The target is a Roadblock/LAMTOR2 domain-containing protein from Myxococcota.

Target sequence: MALSAAADGSELDVVLIADDYGMLVASSCTDLDLEMLAAITPIVSRGRAKATIKRNGEHRDLSVKSIKVLGETLHIAALGGQPSTRALGVMRSVTAARRILG

Starting nanobody (VHH), numbered sequentially along the chain: EVQLVESGGGLVQPGRSLTLSCAASGFTSSMVLMGWYRQAPGKQRELVAAILRGITIYADSVKGRFTISRDNAKNSIYLQMNSLRPEDTALYYCALIEYPKTANGYIYIEYWGQGTQVTVSS

Co-folded model of the target and the binder:
């Protein structure tokens, strides 16, 4: 019935890009506190860590991947969804960041 | 001035548990991350766990074994360390990061405690 599409039903809460100082560079639309999320991304990345965010009584996972663009370190974070959906969201965002900022 | 006081360290056998505490005072920001970092001899200081409002962060090396919690009324954080291993031996530092208001994001100020020693050994 909704087998393959159900994997996409774990819709991401947000995808964002932050610089190495925790400043927000770009994001998808959301009602979340982006300044707080951007601030923690370098901490999560440098710490080789996992972050979990309590939202509306539920726990949502944050995945972070770091890249270098023109000598600058950027941190790409995706919140929510299933691990595979988050990984895809991060990878698509890496591609976009390299094209836009590169 | 911000002050951080760690406690709860000690010598324990592998497989046992410890709870670290850190009491903070003197900060005024409403957006404050508190957490634990550790440094073993000859290694760089590394993140262990941190908490900011509804966000918890755990290093992969401690996932499933350590739990961070925060008591906002007491401005304190706690680290419950279960299933301790010799590799957890380190000086554990409480850290506090203030995120003052932002025009273009944030700026931040880091404060560090003096550390509490945890030694896991037979």
């Amino acid at each position: 019935m909704a087998l393959s599409a159900a994997a996409d039903g774990s819709e991401l809460d947000v995808v964002l890009i932050a610089d190495d100082y925790g400043m927000l560079v770009a994001s998808s639309c959301t009602d979340l506190d982006l300044e707080m999320l951007a601030a923690i991304t370098p901490i999560v990345s440098r710490g080789r860590a996992k972050a979990t965010i309590k939202r509306n009584g539920e726990h949502r996972d944050l995945s972070v991947k770091s890249i270098k663009v023109l000598g600058e370190t950027l941190h790409i974070a995706a919140l929510g969804g299933q691990p595979s959906t988050r990984a895809l969201g991060v990878m698509r965002s890496v591609t976009a960041a390299r094209r836009i900022l590169g | 001035e911000v002050q951080l006081v760690e406690s709860g360290g000690g010598l324990v056998q592998p497989g046992r548990s410890l709870t670290l505490s850190c009491a903070a005072s003197g900060f005024t920001s409403s957006m404050v991350l508190m957490g634990w970092y550790r440094q073993a001899p000859g290694k760089q200081r590394e993140l262990v766990a941190a908490i900011l409002r509804g966000i918890t962060i755990y290093a992969d090396s401690v996932k499933g074994r350590f739990t961070i919690s925060r008591d906002n009324a007491k401005n304190s954080i706690y680290l419950q360390m279960n299933s301790l291993r010799p590799e957890d031996t380190a000086l554990y530092y409480c850290a506090l990061i203030e995120y003052p208001k932002t025009a273009n994001g944030y700026i931040y100020i880091e404060y560090w405690g003096q550390g509490t020693q945890v030694t896991v050994s037979s």

All structures and binding effects described here are predicted by computation, and none has been measured.

What does G105R do, given that the binder's Gly105, in CDR3, has no stable contact with the target? Predicted binding is improved, and this mutant becomes the baseline. Arg105 rests against target Tyr21 and Met23, so the gain probably comes from a long side chain reaching a loop that glycine cannot.

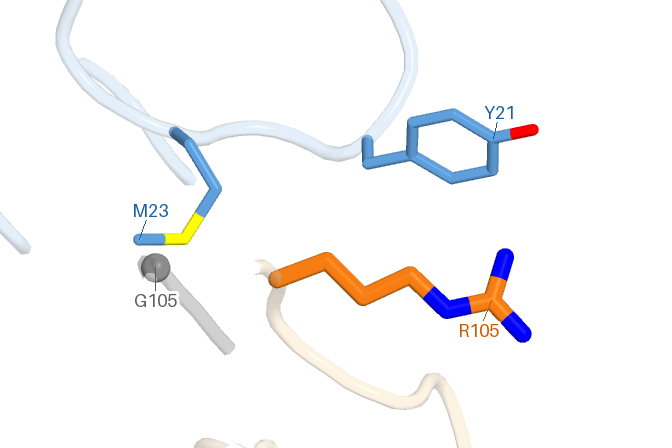
G105R near target Tyr21 and Met23, with the old binder overlaid on the new pose, the old side chain gray, the new one orange and target residues blue. Dashes in these pictures mark polar contacts in a single prediction; only those that persist from model to model count as bonds in the text.

In CDR2, binder Thr56 forms a backbone hydrogen bond with target Thr52, while binder Ile57 packs against target Ile40, Val44 and Ala51. How does T56W/I57E fare? Predicted affinity is far lower, and the baseline stands. No reliable pose emerges. Placing a charge on a hydrophobic patch is a plausible cause, though the bulky tryptophan may contribute.

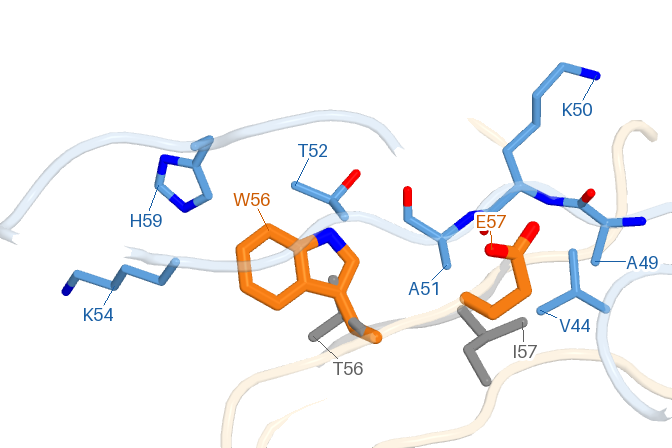
T56W/I57E overlaid on the baseline pose, with target residues including Val44, Ala51 and Thr52.

What follows from L33G/Y106T, where CDR1 Leu33 touches target Ile43 and CDR3 Tyr106 touches target Met23? The mutant outperforms the baseline in silico and replaces it. Gly33 has no lasting contact, and Thr106 meets target Tyr21. Binder Arg105 gains a salt bridge to target Glu35, and binder Tyr99 and Ile107 reach target Met36 and Ala39, respectively, while CDR1 and CDR2 lose packing on that methionine. A resettled CDR3 may explain the gain.

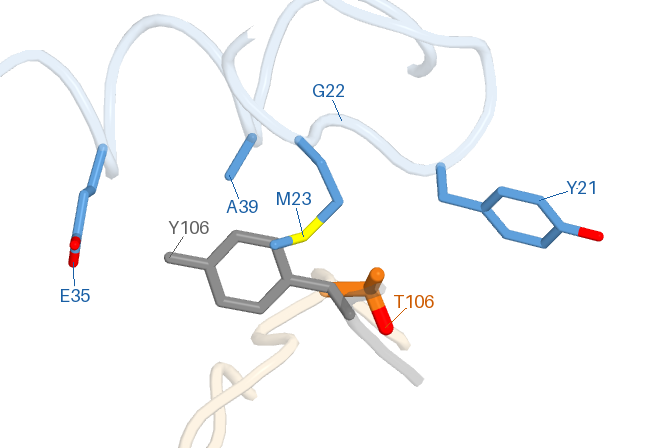
Y106T beside target Tyr21, Gly22, Met23, Glu35 and Ala39.

Binder Ile55 lies against target Ile40 and Ile53, and its CDR2 neighbour Ile57 against target Ile40, Val44 and Ala51. What is the effect of I55F/I57R? It is expected to hurt greatly and is dropped. The binder adopts a different pose, in which neither new residue keeps a contact. This nonpolar surface probably suits compact aliphatic groups better than a ring and a charge together.

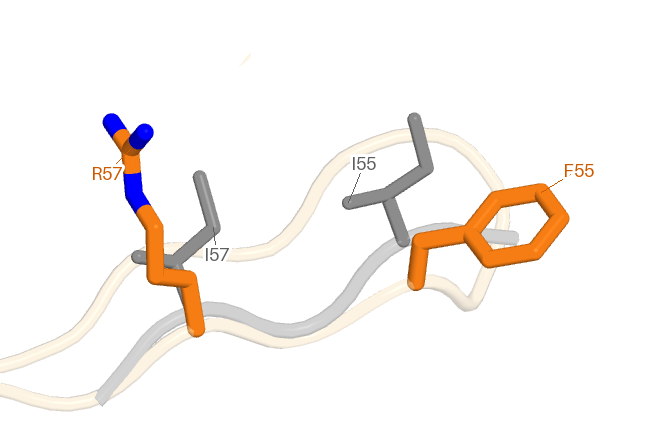
I55F/I57R with the old binder overlaid on the new pose and no target residue near enough to draw.

How does Y58W/R105L compare, when binder Tyr58 pairs its backbone with target Lys50 and binder Arg105 forms a salt bridge with target Glu35? Predicted binding is sharply reduced, so neither substitution is kept. The complex cannot be modelled with confidence. Leucine cannot supply the salt bridge, but its effect is inseparable from that of the larger ring at 58.

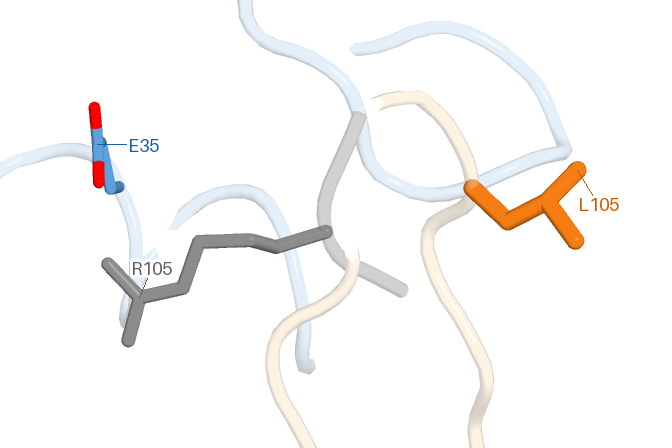
R105L overlaid on the baseline pose, near target Glu35.

What about Y58E alone, at the CDR2 position that hydrogen-bonds to the backbone of target Lys50? Predicted binding is essentially unchanged, and the baseline stays. Glu58 keeps the bond, although binder Ile57 slips off target Ala51. A bond between main-chain atoms can survive a very different side chain, which probably explains the tolerance.

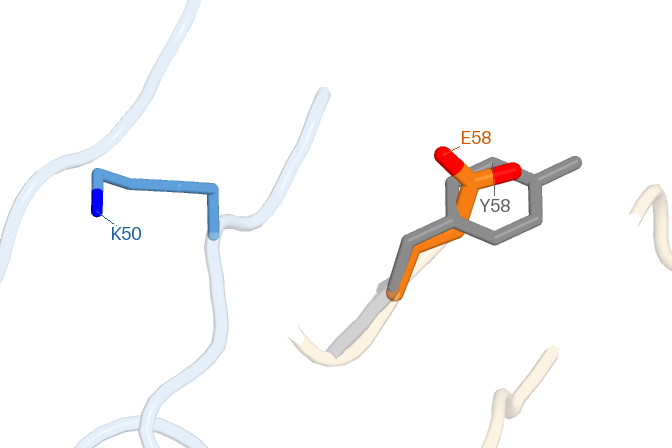
Y58E next to target Lys50.

Binder Thr106 sits against target Tyr21. Does restoring the ring with T106Y matter? Predicted affinity is about the same, so threonine remains. Tyr106 only grazes target Tyr21 here. This suggests that the earlier gain from L33G/Y106T owes more to Gly33, perhaps because removing leucine makes room for CDR3.

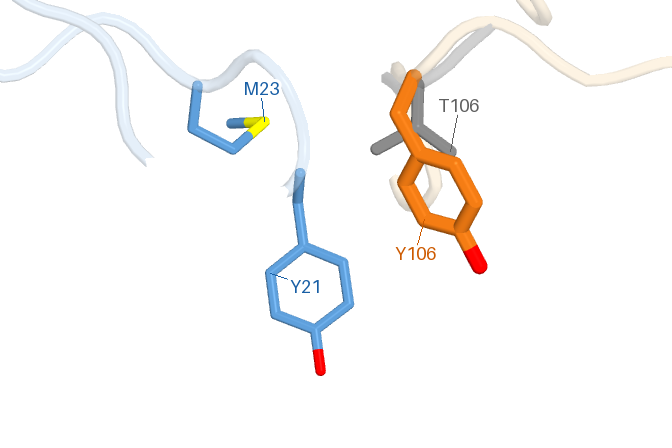
T106Y with target Tyr21 and Met23.

Binder Gly54 shares a backbone hydrogen bond with target Lys54, binder Tyr99 touches target Met36 and Ala39, and binder Thr106 touches target Tyr21. Where does G54D/Y99I/T106Y rank? It roughly matches the baseline in silico and is not adopted. Asp54 keeps the bond and adds a salt bridge to target Arg55, Ile99 retains only target Met36, and Tyr106 stays on target Tyr21. Gains and losses may cancel, or the salt bridge may be worth little.

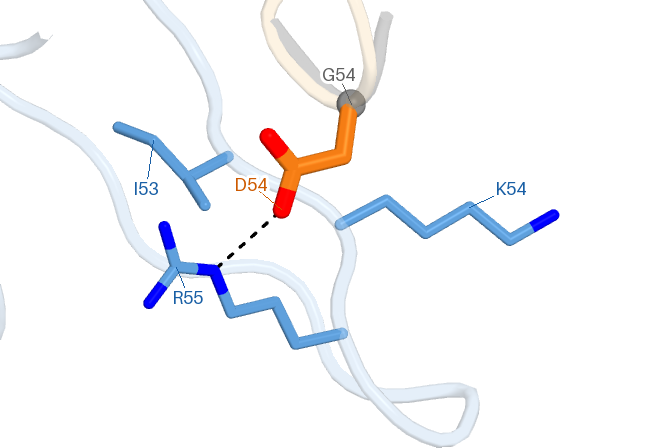
G54D alongside target Ile53, Lys54 and Arg55.

What happens with V32I/I55M, where CDR1 Val32 brushes target Met36 and CDR2 Ile55 packs against target Ile40 and Ile53? Predicted affinity is lower, and the pair is discarded. Both new residues reach target Met36 and Met55 keeps the old partners, but binder Leu47 leaves target Gly47. The contacts do not clearly explain the loss, though flexible methionine may fit less snugly than isoleucine.

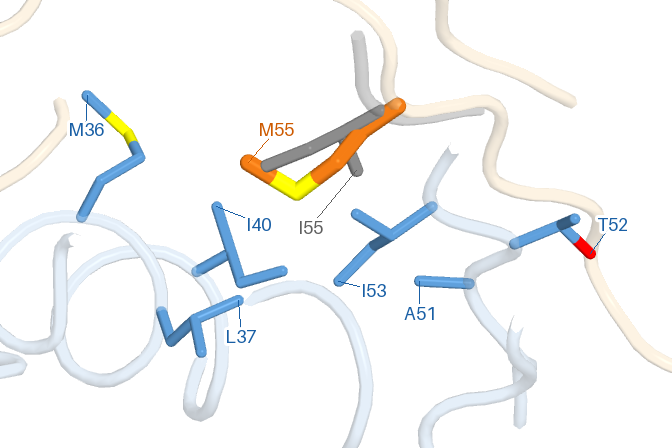
I55M among target Met36, Leu37, Ile40, Ala51, Thr52 and Ile53.

In CDR3, binder Tyr99 contacts target Met36 and Ala39, binder Thr106 contacts target Tyr21, and binder Glu110 has no steady partner. How does Y99I/T106Y/E110N perform? It is expected to help and becomes the baseline.

Ile99 only skims target Ile43, and Asn110 stays off the target. Tyr106, however, bonds backbone to backbone with target Tyr21 and covers target Gly22, Met23 and Ala39. Binder Tyr108 hydrogen-bonds to the backbone of target Ala39, while binder Lys101 and Arg105 settle on target Met23 and Tyr21, respectively. Losses include the binder's Gly54 backbone bond and Arg105 salt bridge. Because Y99I/T106Y is neutral alongside G54D, E110N may act by reshaping the loop, though no mutant isolates it.

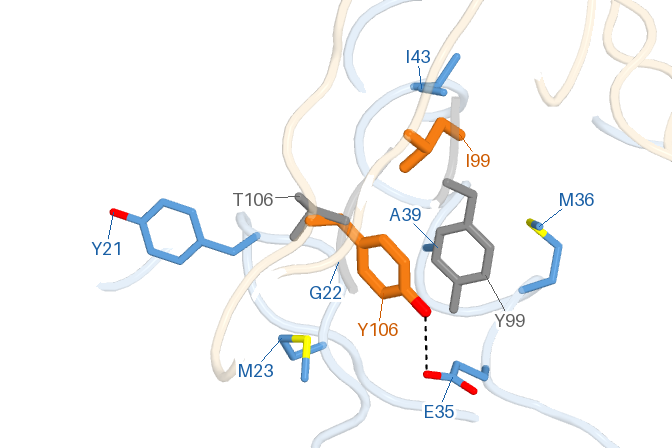
T106Y and Y99I with target residues including Tyr21, Met23, Met36, Ala39 and Ile43.

Binder Thr56 pairs with the backbone of target Thr52, and binder Tyr106 now engages target Tyr21, Gly22, Met23 and Ala39. What does T56S/Y106L do? It underperforms by a wide margin in silico and is set aside. Ser56 preserves its bond, but Leu106 hardly reaches target Tyr21, and binder Tyr108 loses its hold on target Ala39 and Pro42. The lost contacts point toward CDR3, without clearing the serine.

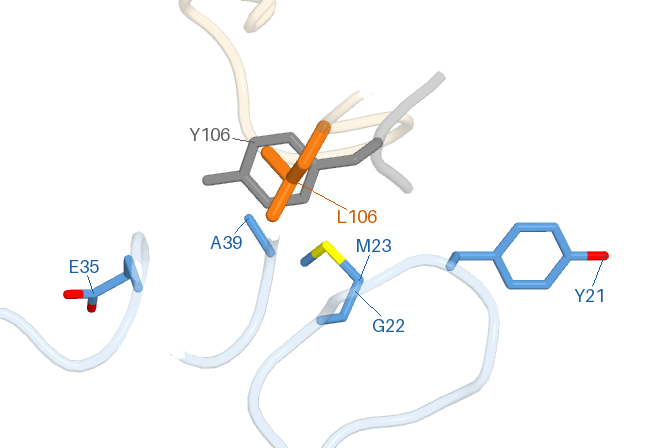
Y106L facing target Tyr21, Gly22, Met23, Glu35 and Ala39.

What is expected of Y108V, given that binder Tyr108 hydrogen-bonds to the backbone of target Ala39 and lies on target Pro42 and Ile43? Predicted binding is greatly reduced, and tyrosine stays. Val108 makes no stable contact, and binder Lys101, Arg105 and Tyr106 lose interactions with the target loop. Valine lacks both the reach and the hydroxyl of tyrosine, which appears to brace the surrounding CDR3.

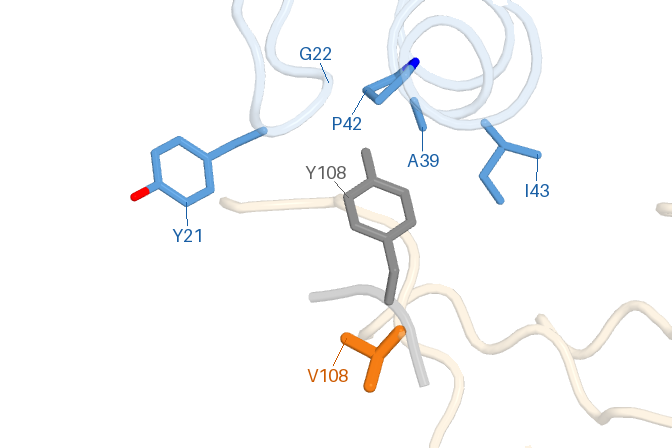
Y108V with target Tyr21, Gly22, Ala39, Pro42 and Ile43.

Binder Tyr58 still makes its backbone bond to target Lys50. How does Y58I compare? Predicted affinity scarcely moves, and the baseline is retained. Ile58 holds the bond, while binder Ile57 loses target Ala51. With both glutamate and isoleucine tolerated, this position seems to contribute mainly through its backbone.

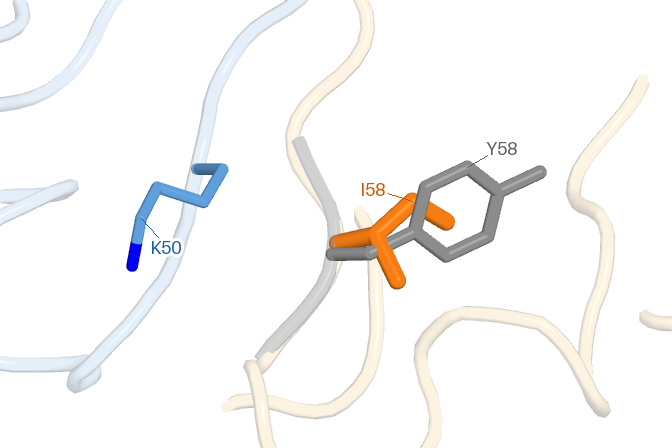
Y58I next to target Lys50.

In CDR2, binder Leu52 lightly touches target Ile43, and binder Ala59 skirts target Gly47, Arg48 and Ala49. What comes of L52V/A59W/Y106S, which also replaces the tyrosine on target Tyr21, Gly22, Met23 and Ala39? The combination is expected to hurt severely and is not kept. There is no trustworthy pose to inspect. Tryptophan might crowd the paired backbones, and serine might loosen CDR3, but no single substitution can be blamed.

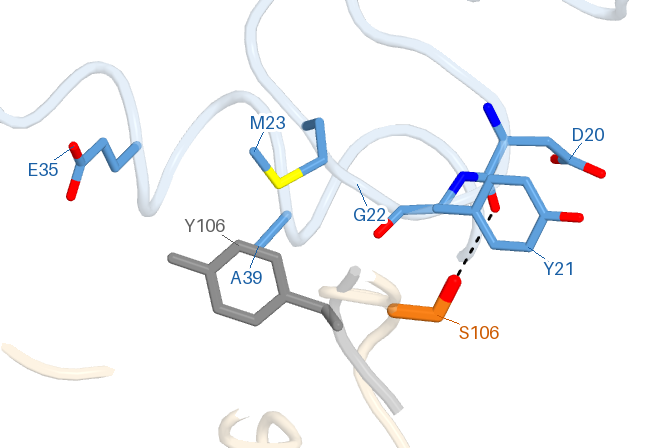
Y106S near target Asp20, Tyr21, Gly22, Met23, Glu35 and Ala39.

What if Y106K alone replaces that tyrosine, with its bond to target Tyr21 and its packing on target Gly22, Met23 and Ala39? Predicted binding is reduced, leaving the baseline in place. Lys106 merely leans on target Tyr21, binder Lys101 leaves target Met23, and binder Tyr108 loses its hydrogen bond. The ring probably fits this site better than a flexible, charged chain.

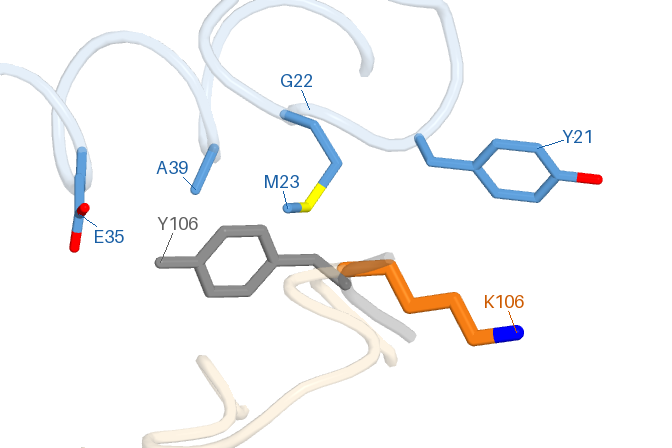
Y106K beside target Tyr21, Gly22, Met23, Glu35 and Ala39.

How does Y108S fare, putting a small polar residue where the binder's tyrosine meets target Ala39, Pro42 and Ile43? The mutant underperforms in silico and is dropped. Ser108 finds no steady partner, and binder Lys101, Arg105 and Tyr106 again lose interactions. A hydroxyl alone is apparently insufficient without a ring to carry it to the helix.

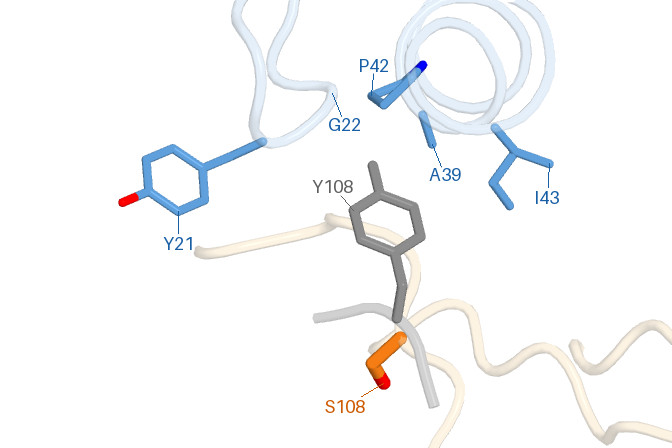
Y108S with target Tyr21, Gly22, Ala39, Pro42 and Ile43.

Binder Gly54 now only grazes target Thr52, Ile53 and Lys54, binder Asn104 brushes target Met23, and binder Tyr108 holds target Ala39, Pro42 and Ile43. What is the result of G54T/N104S/Y108H? Predicted affinity is lower, so the baseline stands. Thr54 restores the backbone bond to target Lys54, but neither Ser104 nor His108 keeps a contact. The CDR3 losses resemble those with valine and serine at 108, suggesting that histidine's smaller, more polar ring is part of the problem.

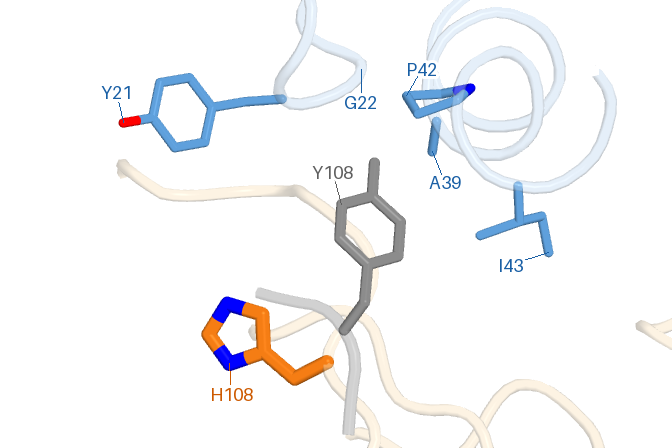
Y108H near target Tyr21, Gly22, Ala39, Pro42 and Ile43.

Where does T56L/Y106W rank, enlarging both the residue paired with target Thr52 and the ring on target Tyr21, Gly22, Met23 and Ala39? It is expected to hurt and is not carried forward. Leu56 maintains the backbone bond, whereas Trp106 retains only packing on target Tyr21. The indole may be too large to sit as tyrosine does, or leucine may suit the strand less well than threonine.

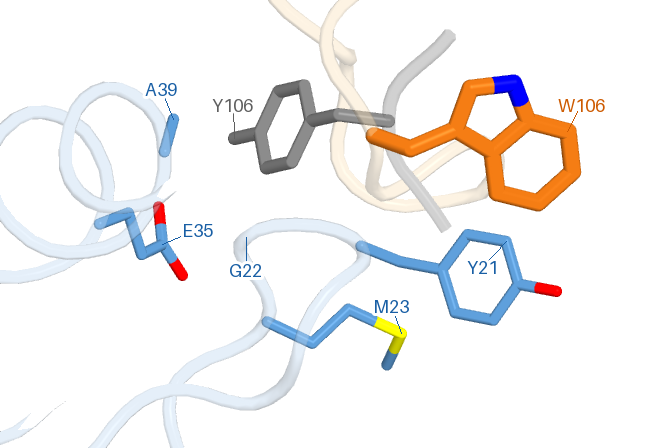
Y106W facing target Tyr21, Gly22, Met23, Glu35 and Ala39.

Binder Arg53, in CDR2, makes slight contact with target Met36, and binder Tyr106 remains on target Tyr21, Gly22, Met23 and Ala39. What does R53P/Y106Q do? Predicted binding is about unchanged, and the baseline is kept. Pro53 has no stable contact, Gln106 rests on target Tyr21, and binder Tyr108 loses its hydrogen bond. Meanwhile binder Gly54 and Ile57 regain target Lys54 and Ile40, respectively. Similar shifts accompany poorer mutants, so the contacts do not explain the tie. Proline may compensate by stiffening CDR2, or glutamine may simply be tolerated.

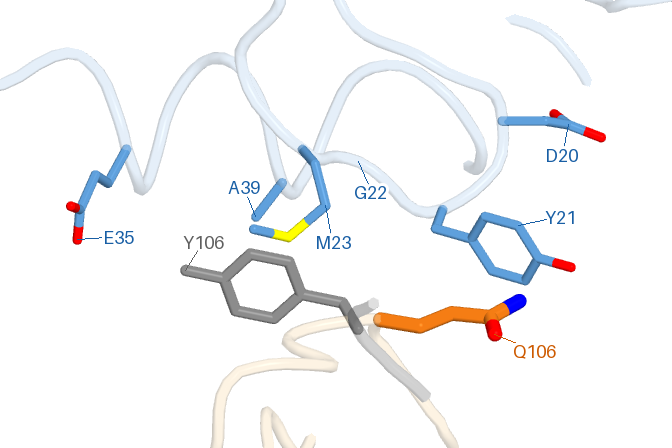
Y106Q among target Asp20, Tyr21, Gly22, Met23, Glu35 and Ala39.

The best design overall is the baseline established by Y99I/T106Y/E110N. It differs from the start by L33G/Y99I/G105R/E110N, position 106 having returned to tyrosine. Its predicted binding is far better than the starting design's, and its interface is modelled with confidence.

Final sequence: EVQLVESGGGLVQPGRSLTLSCAASGFTSSMVGMGWYRQAPGKQRELVAAILRGITIYADSVKGRFTISRDNAKNSIYLQMNSLRPEDTALYYCALIEIPKTANRYIYINYWGQGTQVTVSS

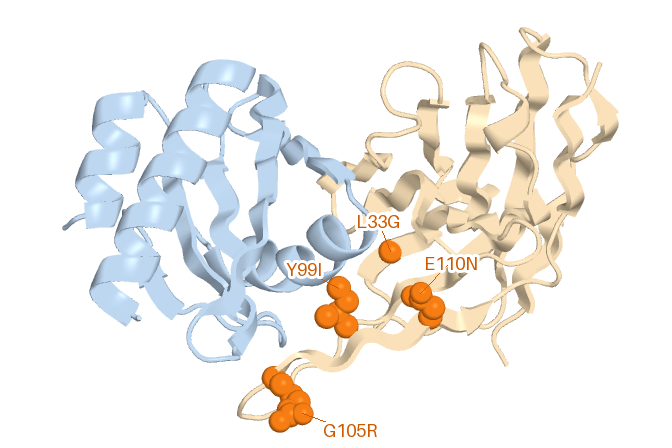
The whole final complex, with the target pale blue, the binder pale orange and the side chains that differ from the start as orange spheres.

The predictions favor a binder that pairs CDR2 with the target's strand. Binder Thr56, Tyr58 and framework Asp60 make backbone bonds to target Thr52, Lys50 and Arg48, respectively, and position 58 accepts quite different side chains. Beside them, branched aliphatic residues are preferred: binder Ile55 on target Ile40 and Ile53, and binder Ile57 on target Val44 and Ala51. Framework Asp60 and Lys63 add salt bridges to target Lys50 and Asp61, though no mutant tests them.

In CDR3, the predictions most clearly favor tyrosine at 108, whose ring and hydroxyl suit the target helix around Ala39, Pro42 and Ile43. Tyrosine is also the best-supported choice at 106, against the target loop from Tyr21 to Met23, although glutamine ties with it when accompanied by binder Pro53. The long, basic side chains of binder Lys101 and Arg105 cover the same loop, and glycine appears preferable to leucine at binder position 33. The changes to avoid are smaller residues at 108, lysine at 106 and, on the evidence of combined substitutions only, charge at 57, replacement of binder Ile55, and leucine, serine or tryptophan at 106.